The target was an MPN domain-containing protein from Sphingomonas.

Target sequence: MSVTISSEVLTQLVAAADASLYSEICGLLFGAQGRIEAAAACANVAADPARTFEIDPKALFAAHRRARGGGLAVIGHYHSHPSGLPIPSPRDAAQAMGDGAVWVILGRSTARAWRSVEAGAFVEEAIERTQGPSDNVQRLVGDVS

Starting binder: MSEKVREALRLFLGILERSENDPEYAEGSEEMERDIRRLYRAIAELSKEEAIEAARRVPPSARSIFRFLRRYAEGRR

Co-folded model of the target and the binder:
């Protein structure tokens, strides 16, 4: 299976991850099943951001508010691995809910997409880049780096 | 529905509603941060079955957000 994302959005996510040499970045993905239509950067509020991520809860509520105001639904999230591997870590697997959410994991100049299919389990999905109308990566309330 | 489920839902839905209707609250006020901490504590007290019940009662558009918060609350125990 595959997931679509505009080339411009994906390029911006990869660039943001590459610019964060020592800390995980994270954010939310918006759209529909199999289709990432927008992304928004969120603050990583984890106690150890070099090794894990926690999306600022204020950003989660802001994303809901925007969806209620006519925006797209949250379908998943992205985060980066400063180690460079765009693969779910053991910690990522421990946090996977099996809810069908899309996870975009960014390594060094790379990105891979994964779908959470069971608690602790992922299936990789091919990323298909599109050239249609694109949304730039947006920032939400609580985006502090 | 247990009292724990009712309390977690009340807190979660209250934050959702205020976030939509009160711009000063939604800008990351100290009150919002306090409510989020209370919500984390309430979610942490739920059994697995109670958390599933609470998630089912959350509006569909907000369920993924509730599940993010549940994951983070469990990690903070």
């Amino acid at each position: 299976m595959s997931v679509t994302i505009s080339s411009e959005v994906l390029t911006q996510l990869v660039a943001a991850a590459d610019a964060s040499l020592y800390s995980e970045i994270c954010g939310l993905l918006f759209g529909a099943q199999g289709r990432i239509e927008a992304a928004a950067a969120c603050a990583n509020v984890a106690a150890d951001p070099a090794r894990t991520f926690e999306i600022d809860p204020k950003a989660l509520f802001a994303a809901h508010r925007r969806a209620r105001g006519g925006g797209l639904a949250v379908i998943g999230h992205y985060h980066s691995h400063p180690s460079g591997l765009p693969i779910p870590s053991p910690r990522d697997a421990a946090q996977a809910m099996g809810d069908g959410a899309v996870w975009v994991i960014l390594g060094r100049s790379t990105a891979r997409a994964w779908r959470s299919v069971e608690a602790g389990a992922f299936v990789e999905e091919a990323i298909e880049r599109t050239q249609g109308p694109s949304d730039n990566v947006q920032r939400l309330v609580g985006d502090v780096s | 529905m247990s009292e724990k489920v009712r309390e977690a839902l009340r807190l979660f839905l209250g934050i959702l509603e205020r976030s939509e209707n009160d711009p000063e609250y939604a800008e990351g006020s100290e009150e919002m941060e306090r409510d989020i901490r209370r919500l984390y504590r309430a979610i942490a007290e739920l059994s697995k079955e109670e958390a599933i019940e609470a998630a089912r009662r959350v509006p569909p558009s907000a369920r993924s957000i509730f599940r993010f918060l549940r994951r983070y609350a469990e990690g903070r125990r």

Nothing here was measured: every structure and every effect on binding was a computer prediction.

## Ile65Trp + Tyr72Lys

The first mutant changed two residues in the binder's fifth helix. Ile65 lay against target Leu60 and His64, while Tyr72 rested on target Glu54 and Ile55 and hydrogen-bonded to the Ile55 backbone.

Predicted engagement of the target waned sharply. Trp65 spread onto target Phe61, Ala63 and Val74, and Lys72 kept only Glu54. Crowding by the indole or loss of the hydrogen bond could have been responsible, but the paired mutations left that open. The starting design remained the parent sequence, the best so far and the basis for the next mutant.

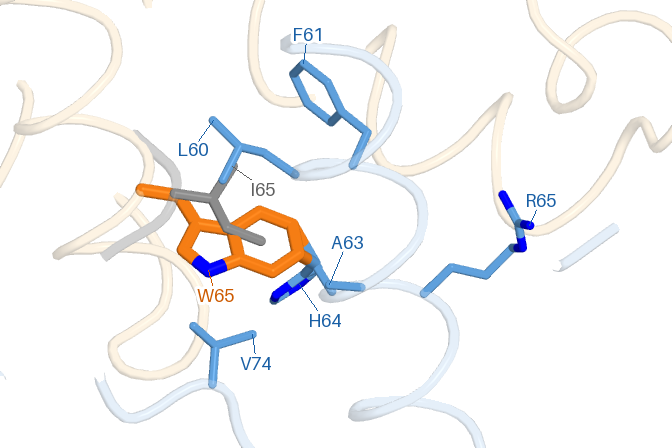
Ile65Trp is shown with the old side chain in gray, the new one in orange, and target residues including Leu60, Phe61, His64 and Val74 in blue. Only one of the repeated predictions is pictured each time, with dashes for its possible hydrogen bonds; the text counts only contacts that most of the models share.

## Ile36Trp

In the binder's third helix, Ile36 touched target Pro57 and Phe61.

Upon Ile36Trp, the complex was predicted to form less readily, and the mutation was dropped. Tryptophan kept Phe61 but exchanged Pro57 for target Lys58. Farther away, binder Tyr72 lost its hydrogen bond to the target backbone, suggesting that the large ring had shifted how the binder sat.

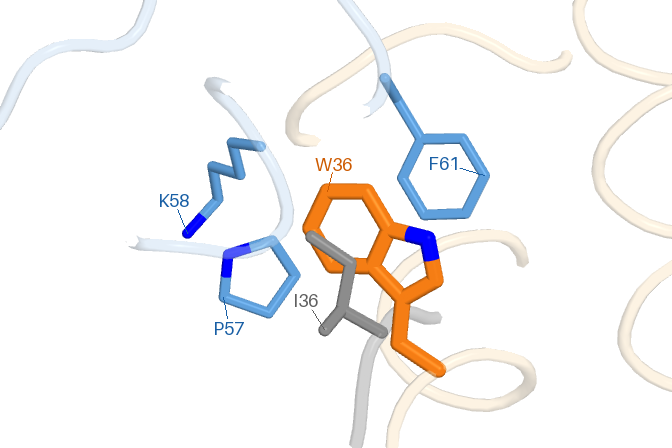
Ile36Trp appears beside target Pro57, Lys58 and Phe61.

## Met32Tyr

One turn earlier, binder Met32 lay across target Lys58 and Phe61.

Introduced into this binder, Met32Tyr was a setback for predicted binding and was not kept. Tyrosine reached only Lys58, and binder Tyr72 again lost its hydrogen bond. A flexible methionine probably followed this surface better than a rigid ring could.

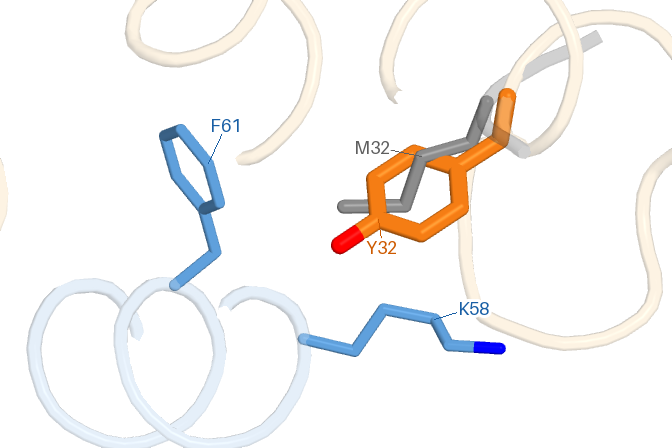
Met32Tyr is shown with target Lys58 and Phe61, the old binder overlaid on the new pose.

## Leu16Lys

Over in the binder's first helix, Leu16 contacted target Phe61 and His64.

Against the parent sequence, Leu16Lys roughly tied on computed affinity, so leucine stayed. Lysine preserved both contacts, presumably through the hydrocarbon part of its side chain. Its positive charge came near target Arg68 without an evident net cost.

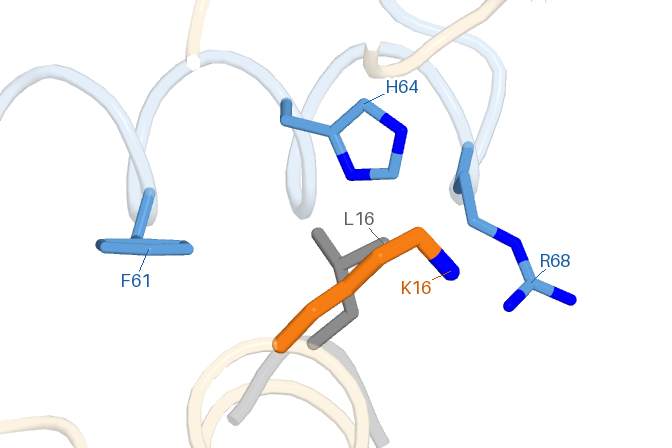
Leu16Lys is drawn with target Phe61, His64 and Arg68.

## Arg71His

Back in the fifth helix, binder Arg71 leaned against target Gln95.

The modelled effect of Arg71His was neutral for binding, and the parent sequence stood. Histidine also met Gln95, so this contact apparently did not need arginine's length or full charge.

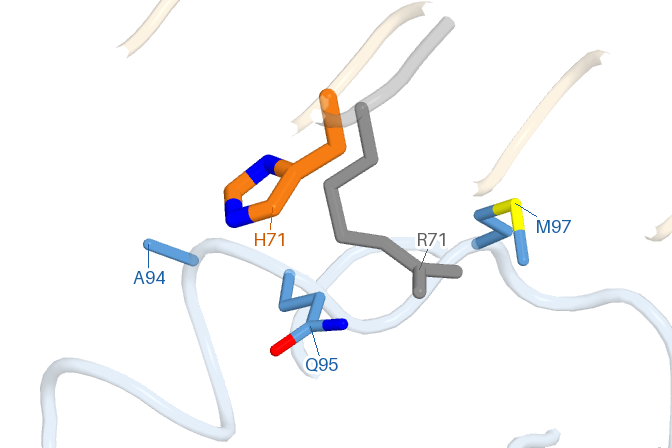
Arg71His is seen near target Ala94, Gln95 and Met97.

## Ile15Trp

Ile15, in the first helix, was one of the nonpolar binder residues gathered around target Phe61.

Ile15Trp was predicted to make a far poorer binder than the parent sequence and was discarded. Tryptophan still touched Phe61, but binder Phe12 and Leu16 no longer did. The likely problem was that one bulky side chain held its neighbors away from the ring they had shared.

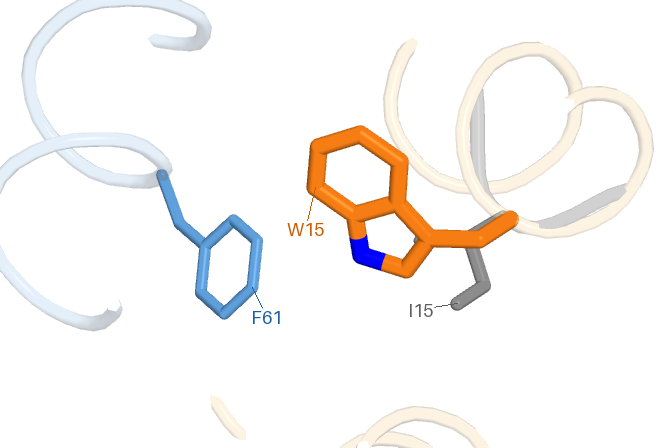
Ile15Trp is shown at target Phe61, with the old binder superimposed on the new pose.

## Tyr40Leu

Binder Tyr40, in the third helix, hydrogen-bonded to target Glu54 and rested against target Pro57.

With Tyr40Leu, predicted engagement persisted essentially unchanged, and tyrosine was retained. Leucine made no lasting contact, but binder Tyr72 picked up Pro57 and binder Phe66 reached target Met97. Either these compensated, or the original contacts had contributed little.

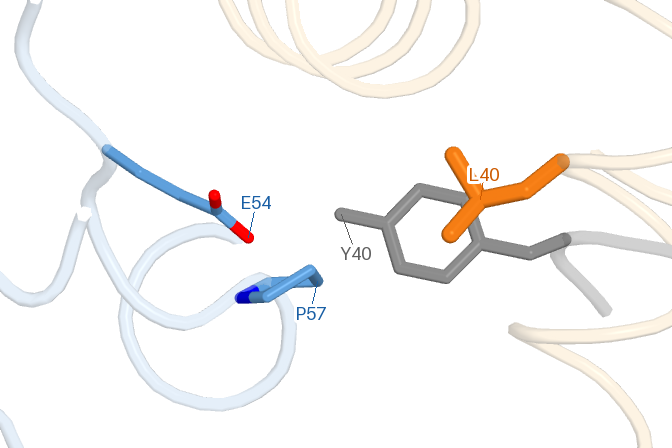
Tyr40Leu appears with target Glu54 and Pro57.

## Ile36Leu + Leu69Tyr

Binder Ile36 and Leu69, from the third and fifth helices, both touched target Pro57 and Phe61.

Upon Ile36Leu + Leu69Tyr, the modelled complex formed less readily, and neither mutation was kept. Leu36 held only Pro57, while Tyr69 found no stable partner. Thinner nonpolar cover over Phe61 was a plausible cause, though the cost could not be assigned to either mutation alone.

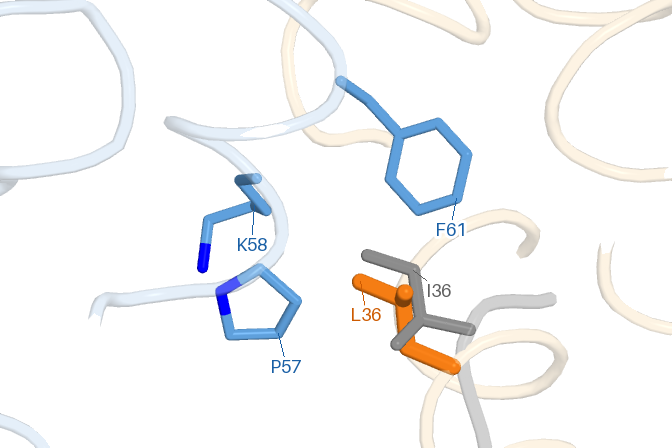
Ile36Leu is drawn alongside target Pro57, Lys58 and Phe61.

## Ile15Ala

This mutant trimmed binder Ile15, which touched target Phe61, down to a methyl group.

Ile15Ala was a neutral change for predicted binding and was not carried forward. Alanine still reached Phe61, and binder Ser19 now joined it. Set beside the tryptophan result, this suggested that the position tolerated losing volume much better than gaining it.

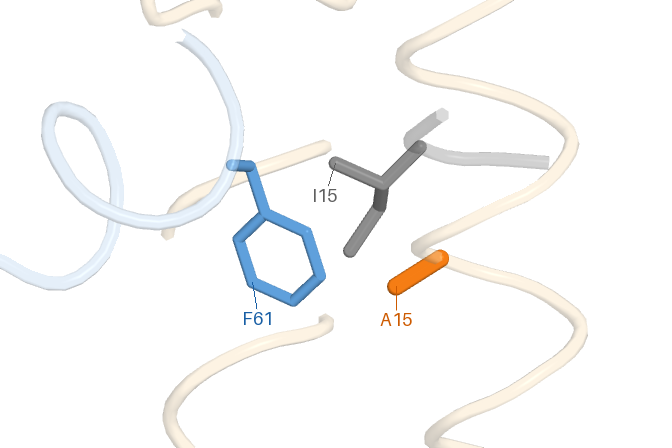
Ile15Ala is shown next to target Phe61.

## Phe12Val

Binder Phe12, also in the first helix, set its aromatic side chain against target Phe61.

Phe12Val came out about level on predicted affinity, leaving the parent sequence in place. Valine maintained the contact, although binder Met32 slipped off target Lys58. A smaller nonpolar group seemed sufficient here.

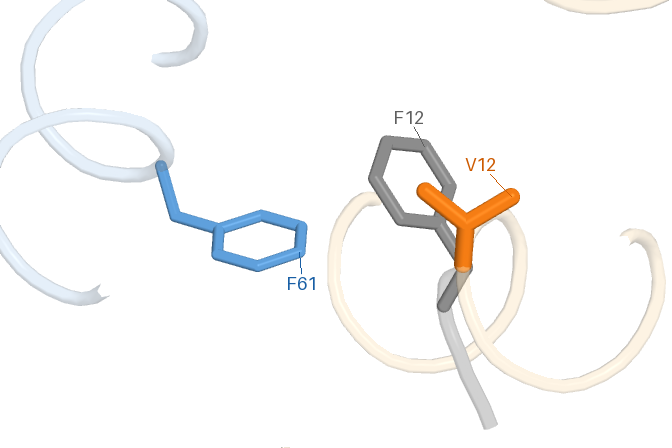
Phe12Val is pictured with target Phe61.

## Phe12His + Glu27Asp

Here binder Phe12, on target Phe61, changed together with Glu27, a second-helix residue with no consistent target contact.

The computed effect was unfavorable for binding, and the pair was dropped. His12 only grazed Phe61, Asp27 remained unengaged, and binder Met32 again lost target Lys58. Since valine had been tolerated at position 12, histidine's polarity was a reasonable suspect, but a contribution from Asp27 could not be excluded.

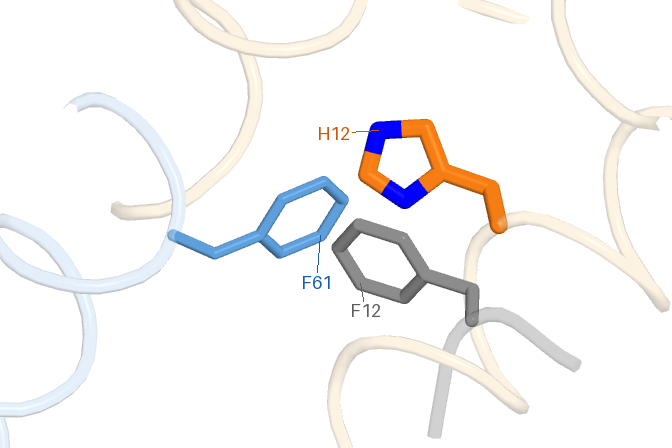
Phe12His is seen beside target Phe61.

## Ser19Val + Ser64Val

Two binder serines lay at the margins of the interface. Ser19, in the first helix, brushed target Phe61 and Arg65, and Ser64, in the fifth, scarcely reached target Val74.

Ser19Val + Ser64Val was predicted to make a better binder, and this mutant became the parent sequence. Val19 settled against Phe61 and Arg65, and Val64 against target Val74 and Gly76. Slightly larger, nonpolar side chains probably filled space that the serines had left open, though neither mutation was tested alone.

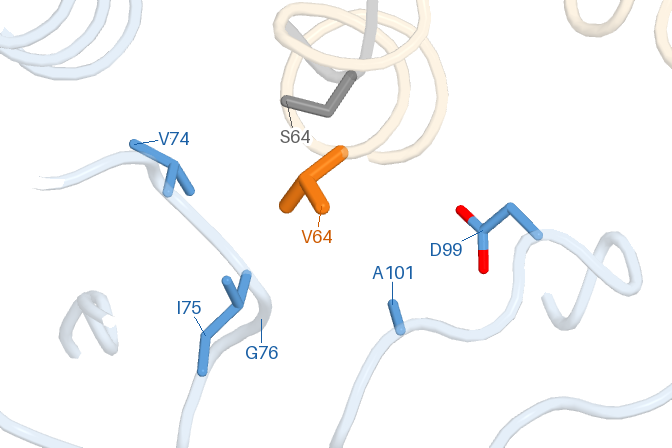
Ser64Val is shown among target Val74, Ile75, Gly76, Asp99 and Ala101.

## Tyr72Gln

In the new parent sequence, Tyr72 still lay on target Glu54 and Ile55, hydrogen-bonded to the Ile55 backbone.

Predicted engagement intensified with Tyr72Gln, and the mutation was carried forward. Glutamine kept the Glu54 contact and the hydrogen bond, which the earlier lysine had lacked. Elsewhere, the backbone of binder Val19 gained a hydrogen bond to target Arg65, while binder Glu33 lost its salt bridge to target Lys58. The amide may have satisfied the target backbone with less bulk to accommodate.

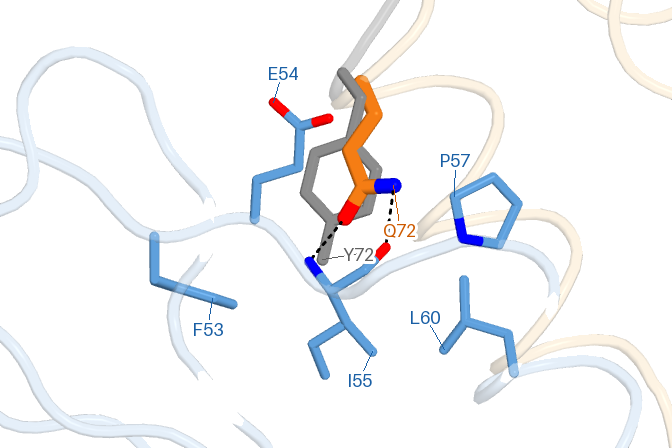
Tyr72Gln appears with target residues including Phe53, Glu54 and Ile55.

## Ile36Lys + Val64Leu

Binder Ile36 sat on target Pro57 and Phe61, and binder Val64 now lay along target Val74, Ile75 and Gly76.

Upon Ile36Lys + Val64Leu, the complex was expected to form less readily, so the parent sequence stood. Lys36 lost Phe61, as did binder Phe12, and Leu64 lost Ile75. A charge beside the nonpolar cluster may have hurt, as may leucine's different shape; this mutant could not separate the two.

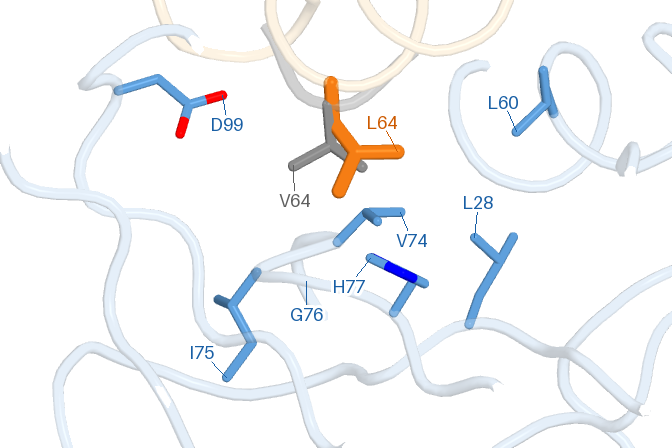
Val64Leu is drawn with target residues including Val74, Ile75 and Gly76.

## Phe68Leu

In the middle of the fifth helix, binder Phe68 nestled among target Phe53, Ile55, Leu60 and His77.

Introduced into this binder, Phe68Leu improved predicted binding and joined the parent sequence. Leucine gave up Ile55 but kept the other partners. Nearby, binder Arg71 exchanged a hydrogen bond to the Phe53 backbone for a salt bridge with target Asp92. The smaller side chain perhaps let this part of the helix seat more comfortably.

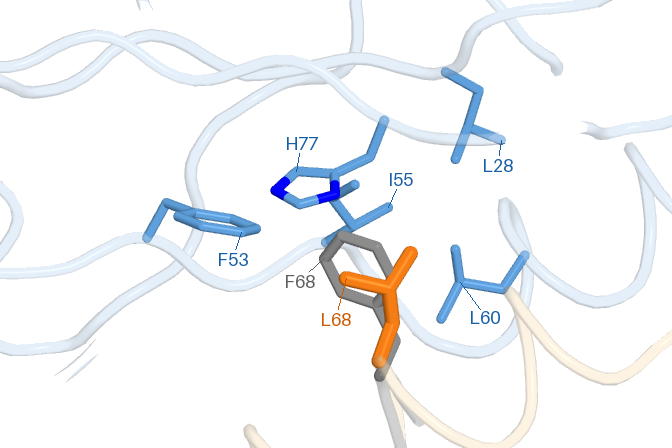
Phe68Leu is shown amid target Leu28, Phe53, Ile55, Leu60 and His77.

## Arg71Tyr

By now, binder Arg71 hydrogen-bonded to target Thr52 and Gln95, touched target Phe53, and paired with target Asp92.

The predicted effect of Arg71Tyr was neutral for binding, so arginine stayed. Tyrosine contacted target Phe53, Arg91, Asp92, Gln95 and Trp103, with hydrogen bonds to Arg91 and Asp92. The broader footprint apparently did no more than replace what arginine had supplied.

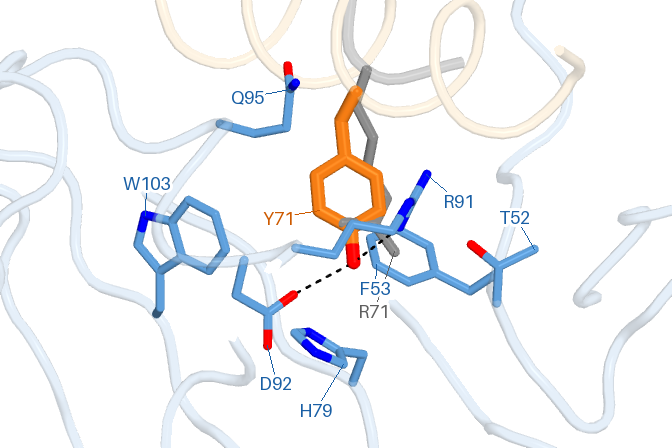
Arg71Tyr is pictured with target residues including Phe53, Arg91, Asp92, Gln95 and Trp103.

## Ile15Trp in the updated parent sequence

Binder Ile15 still touched target Phe61 when tryptophan was tried in this newer background.

Against the parent sequence, Ile15Trp lost on predicted affinity and was set aside. Trp15 and Val19 contacted Phe61, but binder Phe12, Leu16 and Leu69 all came away from it. As before, the indole seemed to crowd out the surrounding cluster.

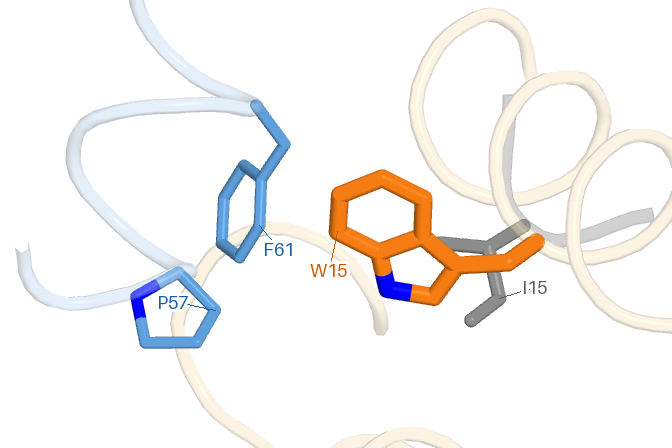
Ile15Trp is seen with target Pro57 and Phe61.

## Ala26Tyr

In the binder's second helix, Ala26 made only glancing contact with target Arg65.

Ala26Tyr was predicted to leave binding about unchanged and was not adopted. The tyrosine formed no persistent contact, which probably explained its small effect. Binder Val19 and Pro23 moved against Arg65, and Val19 also met target Phe61, without a clear benefit.

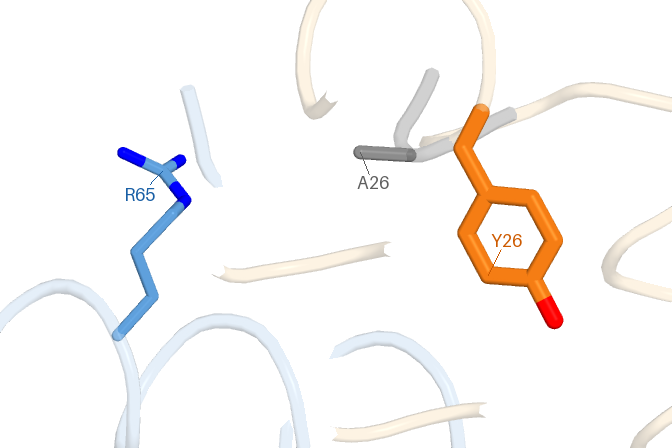
Ala26Tyr is shown with target Arg65.

## The best design and what the predictions favored

The best design carried Ser19Val + Ser64Val + Phe68Leu + Tyr72Gln. It was predicted to bind far better than the starting binder, and its interface was modelled with confidence.

Final binder: MSEKVREALRLFLGILERVENDPEYAEGSEEMERDIRRLYRAIAELSKEEAIEAARRVPPSARVIFRLLRRQAEGRR

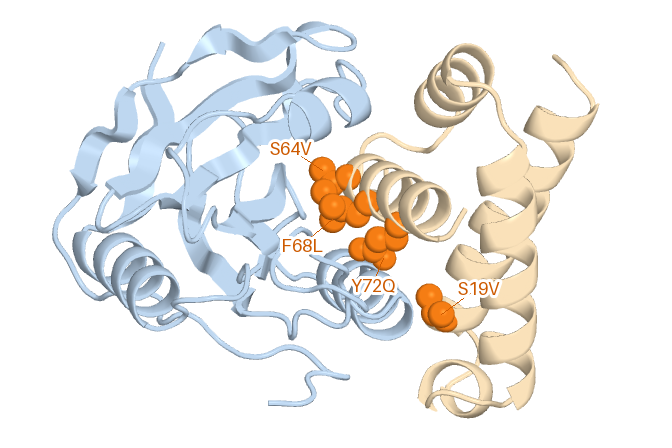
The whole final complex is shown with the target in pale blue, the binder in pale orange, and side chains that differ from the start as orange spheres.

So what did this target want? The predictions favored a close-fitting nonpolar cluster around target Phe61, built from binder Phe12, Ile15, Leu16, Met32, Ile36 and Leu69. Valine at 12, alanine at 15 and lysine at 16 were each tolerated, and each still reached the ring.

They also favored modest aliphatic side chains elsewhere: leucine at binder position 68, against target Phe53, Leu60 and His77, and valines at 19 and 64 as a pair. Of those valines, only Val64 kept steady contact in the final model, along target Val74 to Gly76. Position 72 did best with glutamine, hydrogen-bonded to the backbone of target Ile55. Around these, binder Glu20, Glu33, Arg67 and Arg76 formed salt bridges whose value went untested, while positions 40 and 71 accepted the replacements tried.

What the predictions disfavored was a large aromatic at binder position 15, 32 or 36, along with the paired mutations that put histidine at 12, lysine at 36 or tyrosine at 69. Most of these pulled binder side chains off target Phe61, so the modelled preference was to keep that ring surrounded without crowding it.